Student: The target is large ribosomal subunit protein uL23 from Alkaliphilus metalliredigens.

Target sequence: MTNPHDIIIKPVVTENSMMEMAEKKYTFVVAKKANKIEIKKAVEKIFDVKVEKVNTMNMIGKMKRMGKHIGRRSNWKKAVVTLTDGSKGIEFFEGM

Starting minibinder: EEEFTLEELREFHRELVEAMEAAMEGRPIPSPEFREHARRFAAAARRNPRGIRRLFREWRREQ

Tutor: The structures and binding effects here are all computed predictions, which only experiments could confirm.

Student: What does the binder replacement M24T do?

Tutor: It is predicted to destabilize the complex. Met24, in helix 1, lies against target Ile8, Lys10, Pro11 and Phe47. Threonine keeps the backbone hydrogen bond to target His5 but packs only against Ile8, probably because it is too short to span this patch. The starting design remains the template, meaning the best design so far.

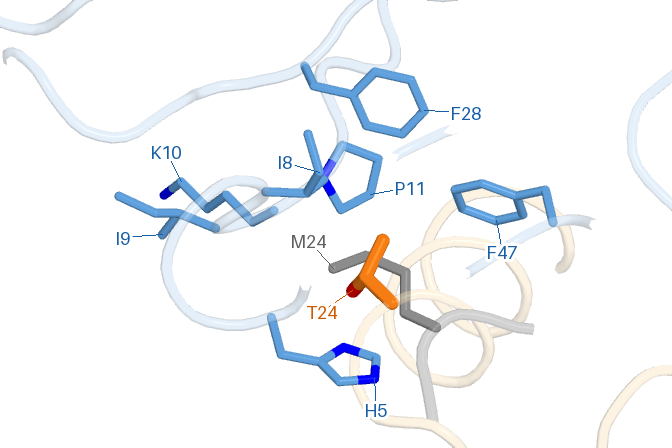
M24T is shown with the old side chain in gray, the new one in orange, and target residues including His5, Ile8 and Phe47 in blue. Dashes in these pictures mark polar contacts in a single prediction; the text follows the consensus of the predictions, so the two can differ.

Student: How about F12Y, R35K and F41L together?

Tutor: Computed binding goes down sharply. In the template, Phe12 of helix 1 and Phe41 of helix 2 both meet target Met18, while Arg35 rests against target Phe92. The candidate cannot be placed reliably, so its contacts are unknown. Disturbed packing around Met18 is plausible, but no single replacement can be blamed.

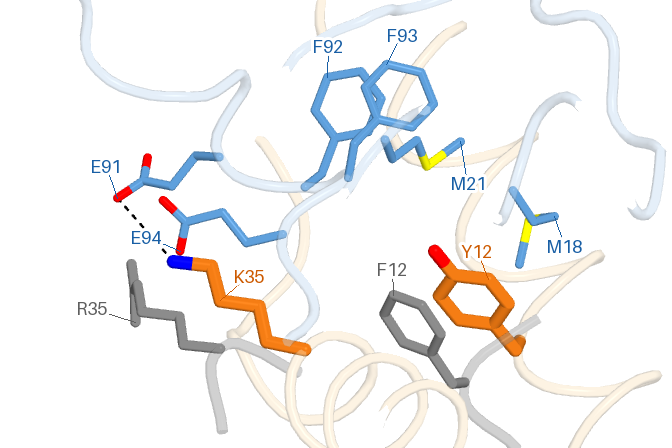
R35K and F12Y are shown with target Met18, Met21 and Phe92.

Student: And F34K on its own?

Tutor: Predicted binding is greatly reduced, and no dependable bound arrangement emerges. Binder Phe34, in helix 2, only grazes target Phe92, so direct contacts don't explain such a loss. The ring may support the binder's own fold in a way that charged lysine cannot.

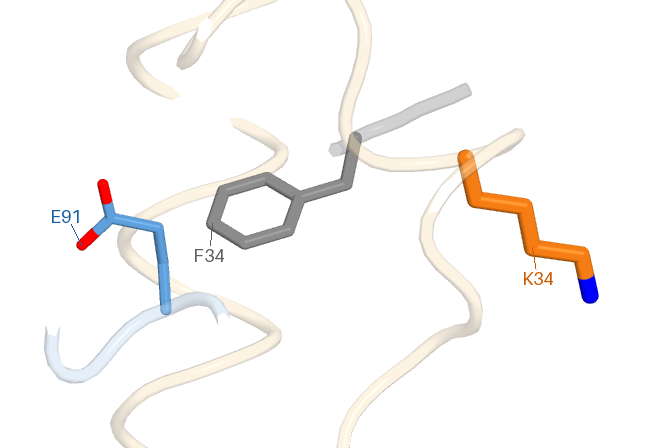
F34K is laid onto the template's pose, near target Glu91.

Student: What comes of L16W, I29V and R39V?

Tutor: Predicted binding is essentially unchanged, so the template stays. In helix 1, Trp16 gives up target Met18 and reaches Tyr26 and Glu91. Loop residue Val29 forms a backbone hydrogen bond with target Phe93, and Val39 in helix 2 meets target Phe92. However, binder Met24 loses target His5 and Lys10, so gains and losses may cancel.

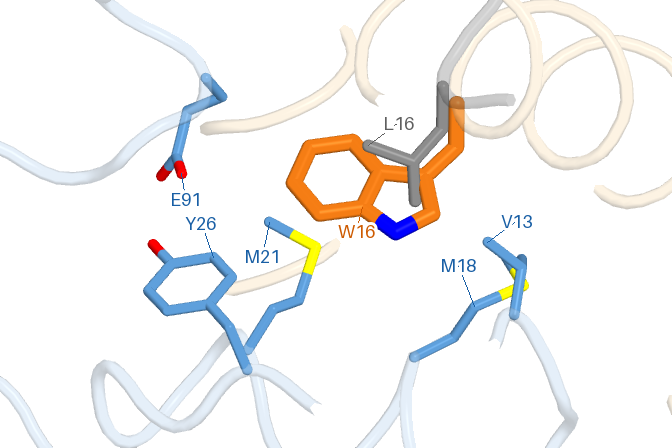
L16W is shown among target Val13, Met18, Met21 and Tyr26.

Student: What about F12W, H13F and F41I?

Tutor: The modelled interface deteriorates badly. Binder Phe12, His13 and Phe41 all gather around target Met18, and with them replaced, the binder's position becomes uncertain. All the new side chains are hydrophobic, which suggests that shape matters here as well as oiliness.

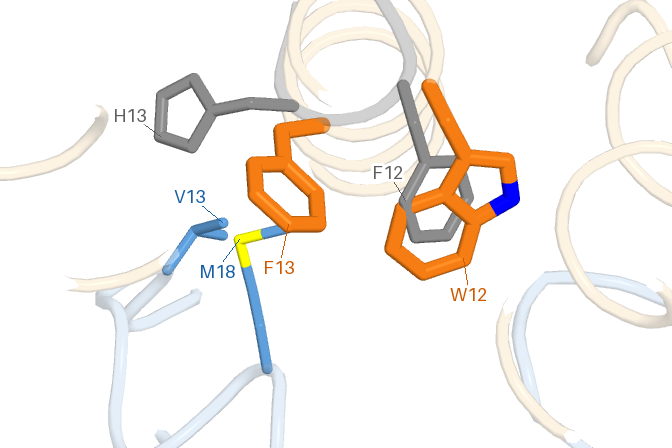
H13F and F12W are overlaid on the template's pose beside target Val13 and Met18.

Student: How does a candidate with H13R, A38K and F56Y fare?

Tutor: Computed binding goes down. Arg13 adds a hydrogen bond to the backbone of target Val13, and Lys38 leans on target Phe92. But in helix 3, Tyr56 lacks phenylalanine's contact with target Met18, while binder Arg46 and Arg53 let go of target Ala22 and Met19, respectively. Those losses may outweigh the additions.

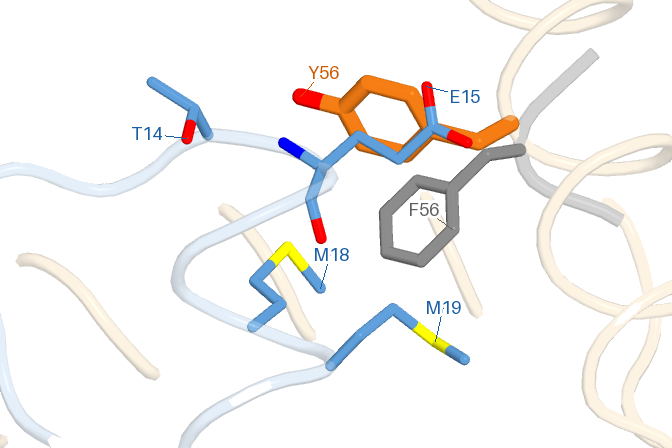
F56Y is shown near target Glu15, Met18 and Met19.

Student: What if that position alone changes, as F56K?

Tutor: That is predicted to destabilize the complex severely, leaving no trustworthy placement. Binder Phe56 lies against target Glu15 and Met18. Lysine might look like a partner for the glutamate, but binder Arg53 and Arg60 already form salt bridges with it. The ring's nonpolar surface is probably more useful than another charge.

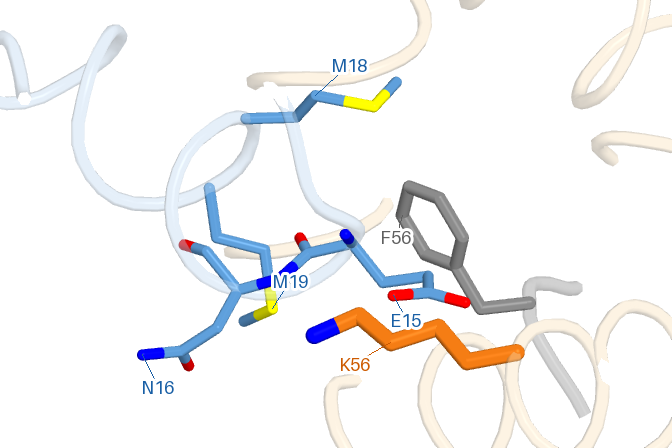
F56K is shown with target Glu15, Asn16, Met18 and Met19.

Student: And M20W, F34Y and F56L?

Tutor: Predicted binding is much reduced. Trp20, in helix 1, reaches target Ile8, Lys10 and Phe47 but leaves Ile90. Tyr34 meets target Glu91 and Phe93, and Leu56 adds target Met19. Yet the whole binder shifts, taking its His13 and Leu16 off target Met18 and its Val17 off target Val13. The bulky tryptophan may pry helix 1 away, though its effect isn't isolated.

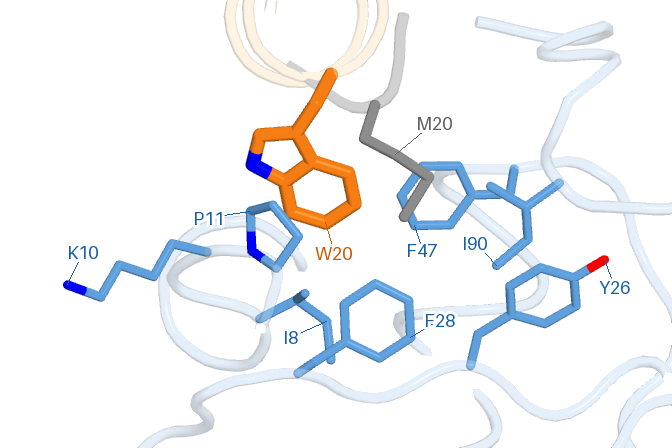
M20W is shown among target Ile8, Pro11, Phe28, Phe47 and Ile90.

Student: What happens with A38I?

Tutor: The modelled interface deteriorates. Ala38, in helix 2, hardly reaches target Phe92, whereas isoleucine contacts Phe92, Phe93 and Met96. Meanwhile binder Arg46 loses its hydrogen bond to the backbone of target Ala22. Accommodating the branched side chain may unsettle the helix farther along.

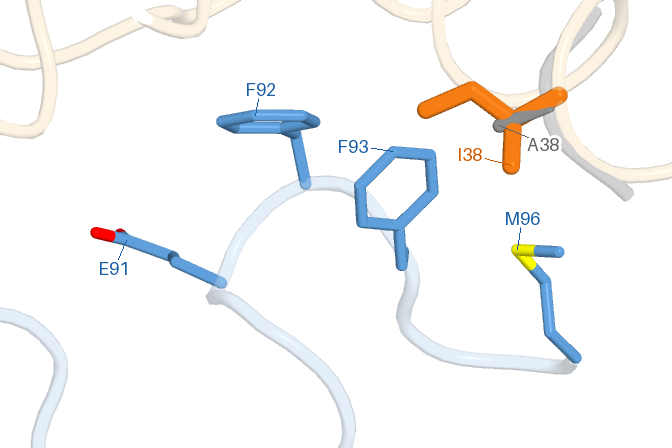
A38I is shown beside target Phe92, Phe93 and Met96.

Student: And A38H?

Tutor: Computed binding goes up, and this candidate becomes the template. His38 packs against target Met21 and hydrogen-bonds to Tyr26. Binder Phe12 and Phe41 also gain Met21, although binder Met20 loses target Ile90 and Met24 loses target Lys10. A flat, polar ring seems to let the binder settle around Met21 as isoleucine and lysine do not.

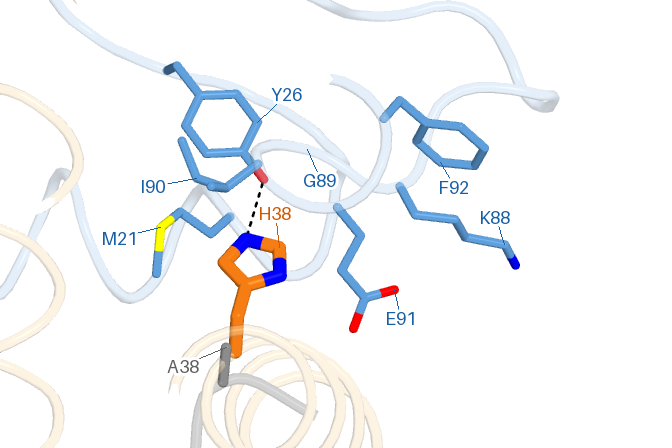
A38H is shown with target Met21, Tyr26 and Phe92.

Student: With His38 in place, what does R35L do?

Tutor: Predicted binding stays about level. In this template, Arg35 of helix 2 has no lasting target contact. Leucine finds target Ile90, but that hydrophobic contact apparently adds little, and the replacement is not kept.

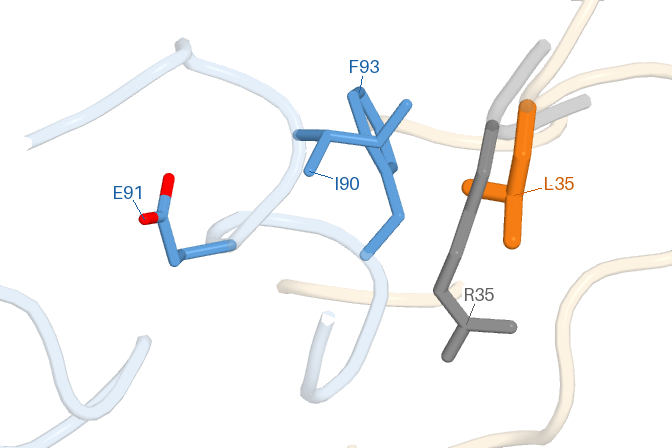
R35L is shown near target Ile90, Glu91 and Phe93.

Student: What about V17T?

Tutor: Predicted binding is reduced. Val17, in helix 1, sits against target Val13, which threonine only brushes. The two side chains are similar in size, so exchanging a methyl for a hydroxyl probably makes a poorer match to this nonpolar spot.

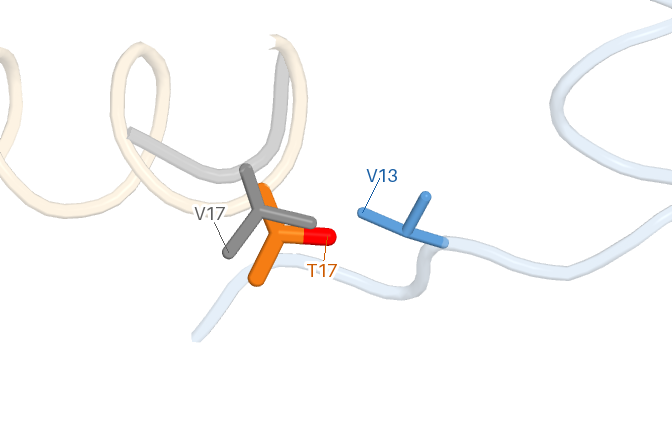
V17T is shown beside target Val13.

Student: And next door, L16A?

Tutor: Computed binding goes down steeply. Binder Leu16 spans target Val13, Met18 and Met21, while alanine merely skims Val13 and Met21. Binder Phe12 and Phe41 lose Met21 as well, suggesting that leucine holds a larger hydrophobic cluster together.

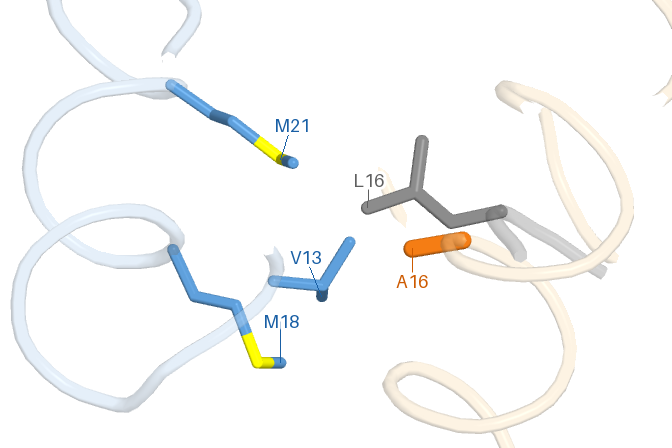
L16A is shown with target Val13, Met18 and Met21.

Student: What is the effect of E2P, A19V and E25G?

Tutor: Together they are predicted to destabilize the complex. Binder positions 2 and 25 have no persistent target contact before or after, and Val19 scarcely reaches target Phe93. Binder His38 loses its hydrogen bond to target Tyr26. Glycine could loosen helix 1, but the contacts leave the cause unclear.

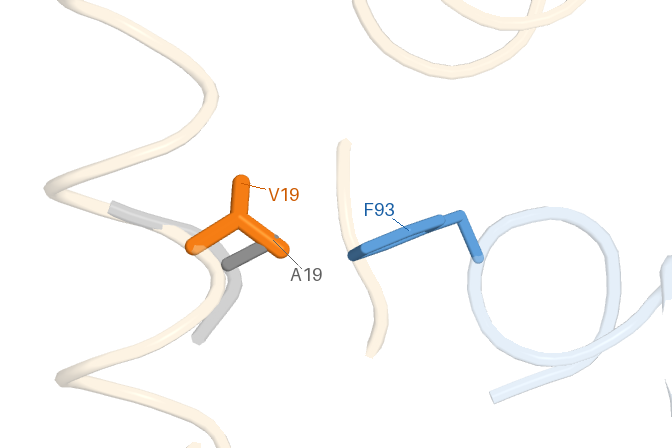
A19V is shown near target Phe93.

Student: How about V17T combined with A42L and A45V?

Tutor: The modelled interface improves, and all three join His38 in the template. In helix 2, Leu42 turns a glancing contact with target Met21 into packing, and Val45 covers target Ala22 as well as Met19. Binder His13 gains a hydrogen bond to the backbone of target Val13, while His38 loses its bond to target Tyr26. Thr17 still only brushes Val13 and is unfavorable alone, so the gain probably comes from one or both larger helix 2 side chains filling space.

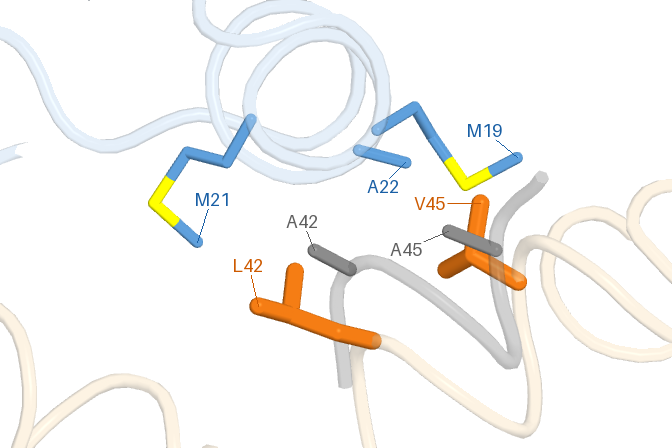
A45V and A42L are shown with target Met19, Met21 and Ala22.

Student: What does R27N do to this template?

Tutor: Computed binding goes down. Loop residue Arg27 has only a faint contact with target Phe93, and asparagine has no steady one. Nearby, binder Pro28 leaves target Gly95, and binder Ile29 and Arg35 lose hydrogen bonds to the backbones of target Phe93 and Phe92. Arg27 may therefore help position the loop.

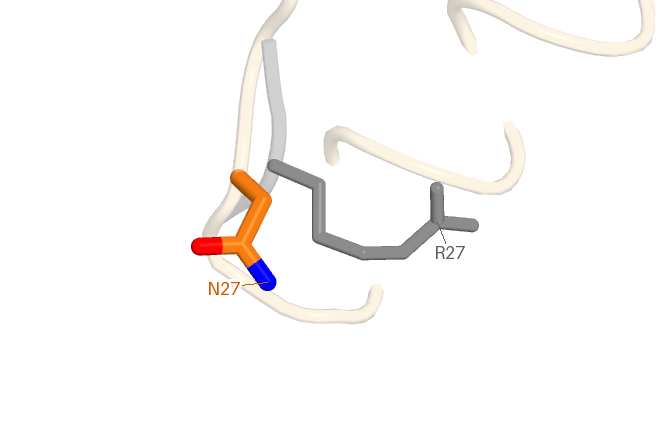
R27N is shown with no target residue close enough to draw.

Student: And H13R, M24L and I29R?

Tutor: The modelled interface deteriorates markedly. Arg13 preserves histidine's contacts, and Leu24 preserves methionine's while adding target Ile46. Arg29, however, loses isoleucine's packing against target Phe92 and its backbone hydrogen bond with Phe93. Binder Ala23 and Arg35 also part from Phe92. A displaced loop is a plausible cause, though the replacements can't be separated.

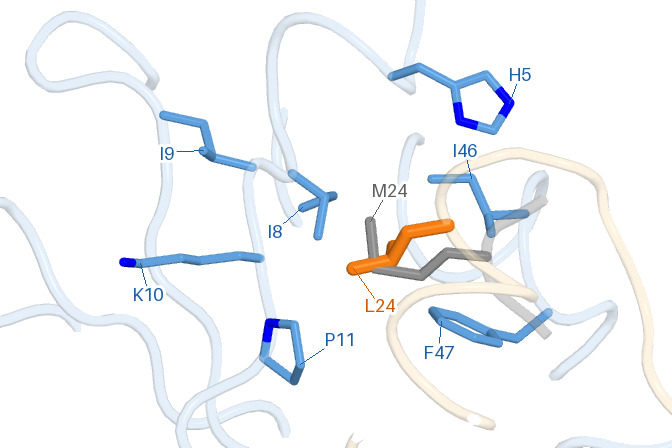
M24L is shown among target His5, Ile8, Lys10, Ile46 and Phe47.

Student: What about F12Y, A23E and L42F?

Tutor: Predicted binding is reduced. Tyr12 keeps target Met18 but loses Met21. Phe42 still meets Met21, yet binder Phe41 leaves it and Val45 leaves target Ala22. Glu23, in helix 1, retains alanine's contacts but brings a charge beside target Phe47 and Phe92. Either disturbed packing or that charge could be responsible.

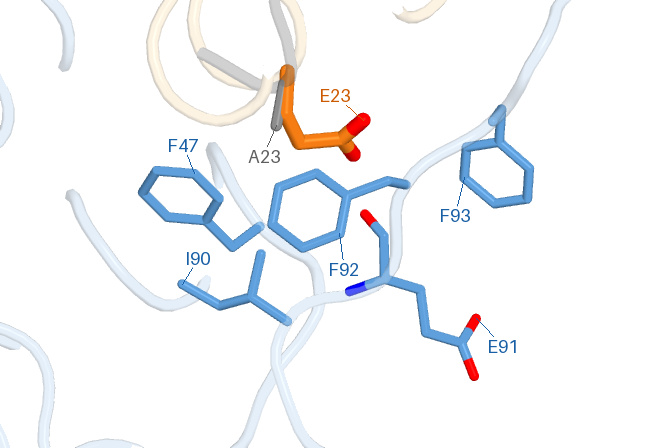
A23E is shown near target Phe47, Ile90 and Phe92.

Student: Which design comes out best overall?

Tutor: The one carrying V17T, A38H, A42L and A45V, whose predicted binding is greatly improved over the start, with a confidently modelled interface.

Final sequence: EEEFTLEELREFHRELTEAMEAAMEGRPIPSPEFREHHRRFLAAVRRNPRGIRRLFREWRREQ

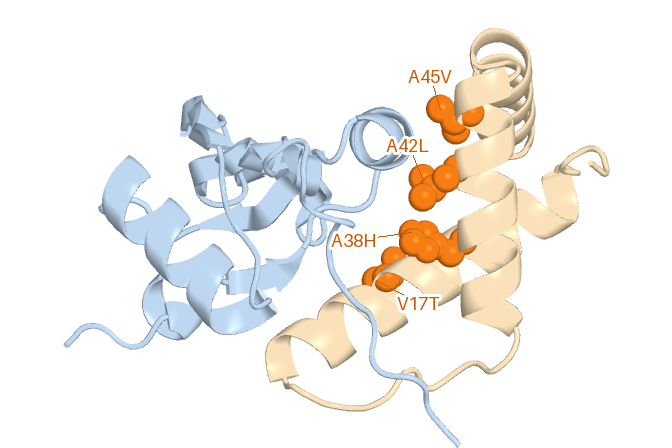
The whole final complex is shown with the target in pale blue, the binder in pale orange, and side chains that differ from the start as orange spheres.

Student: So what does this target want from a binder?

Tutor: The predictions favor close hydrophobic packing over target Val13, Met18, Met19 and Met21. The binder supplies it with Leu16, phenylalanines at 12, 41 and 56, and aliphatic Leu42, Val45 and Ile52, with His13 adding a hydrogen bond. Flexible binder Met20 and Met24 cover the target's Ile8, Pro11, Phe28 and Phe47. Histidine is the preferred residue tried at binder position 38, where it ends up against target Phe92. At the edges, the models favor binder Ile29 pairing its backbone with target Phe93, and binder Arg53 and Arg60 forming salt bridges with target Glu15.

They disfavor shrinking binder Leu16 or Met24, putting lysine at 34 or 56, isoleucine at 38, or asparagine at 27. Valine may still be preferable at 17, despite the threonine carried along. Extra contacts in one place often fail to improve predicted binding when existing ones are lost elsewhere.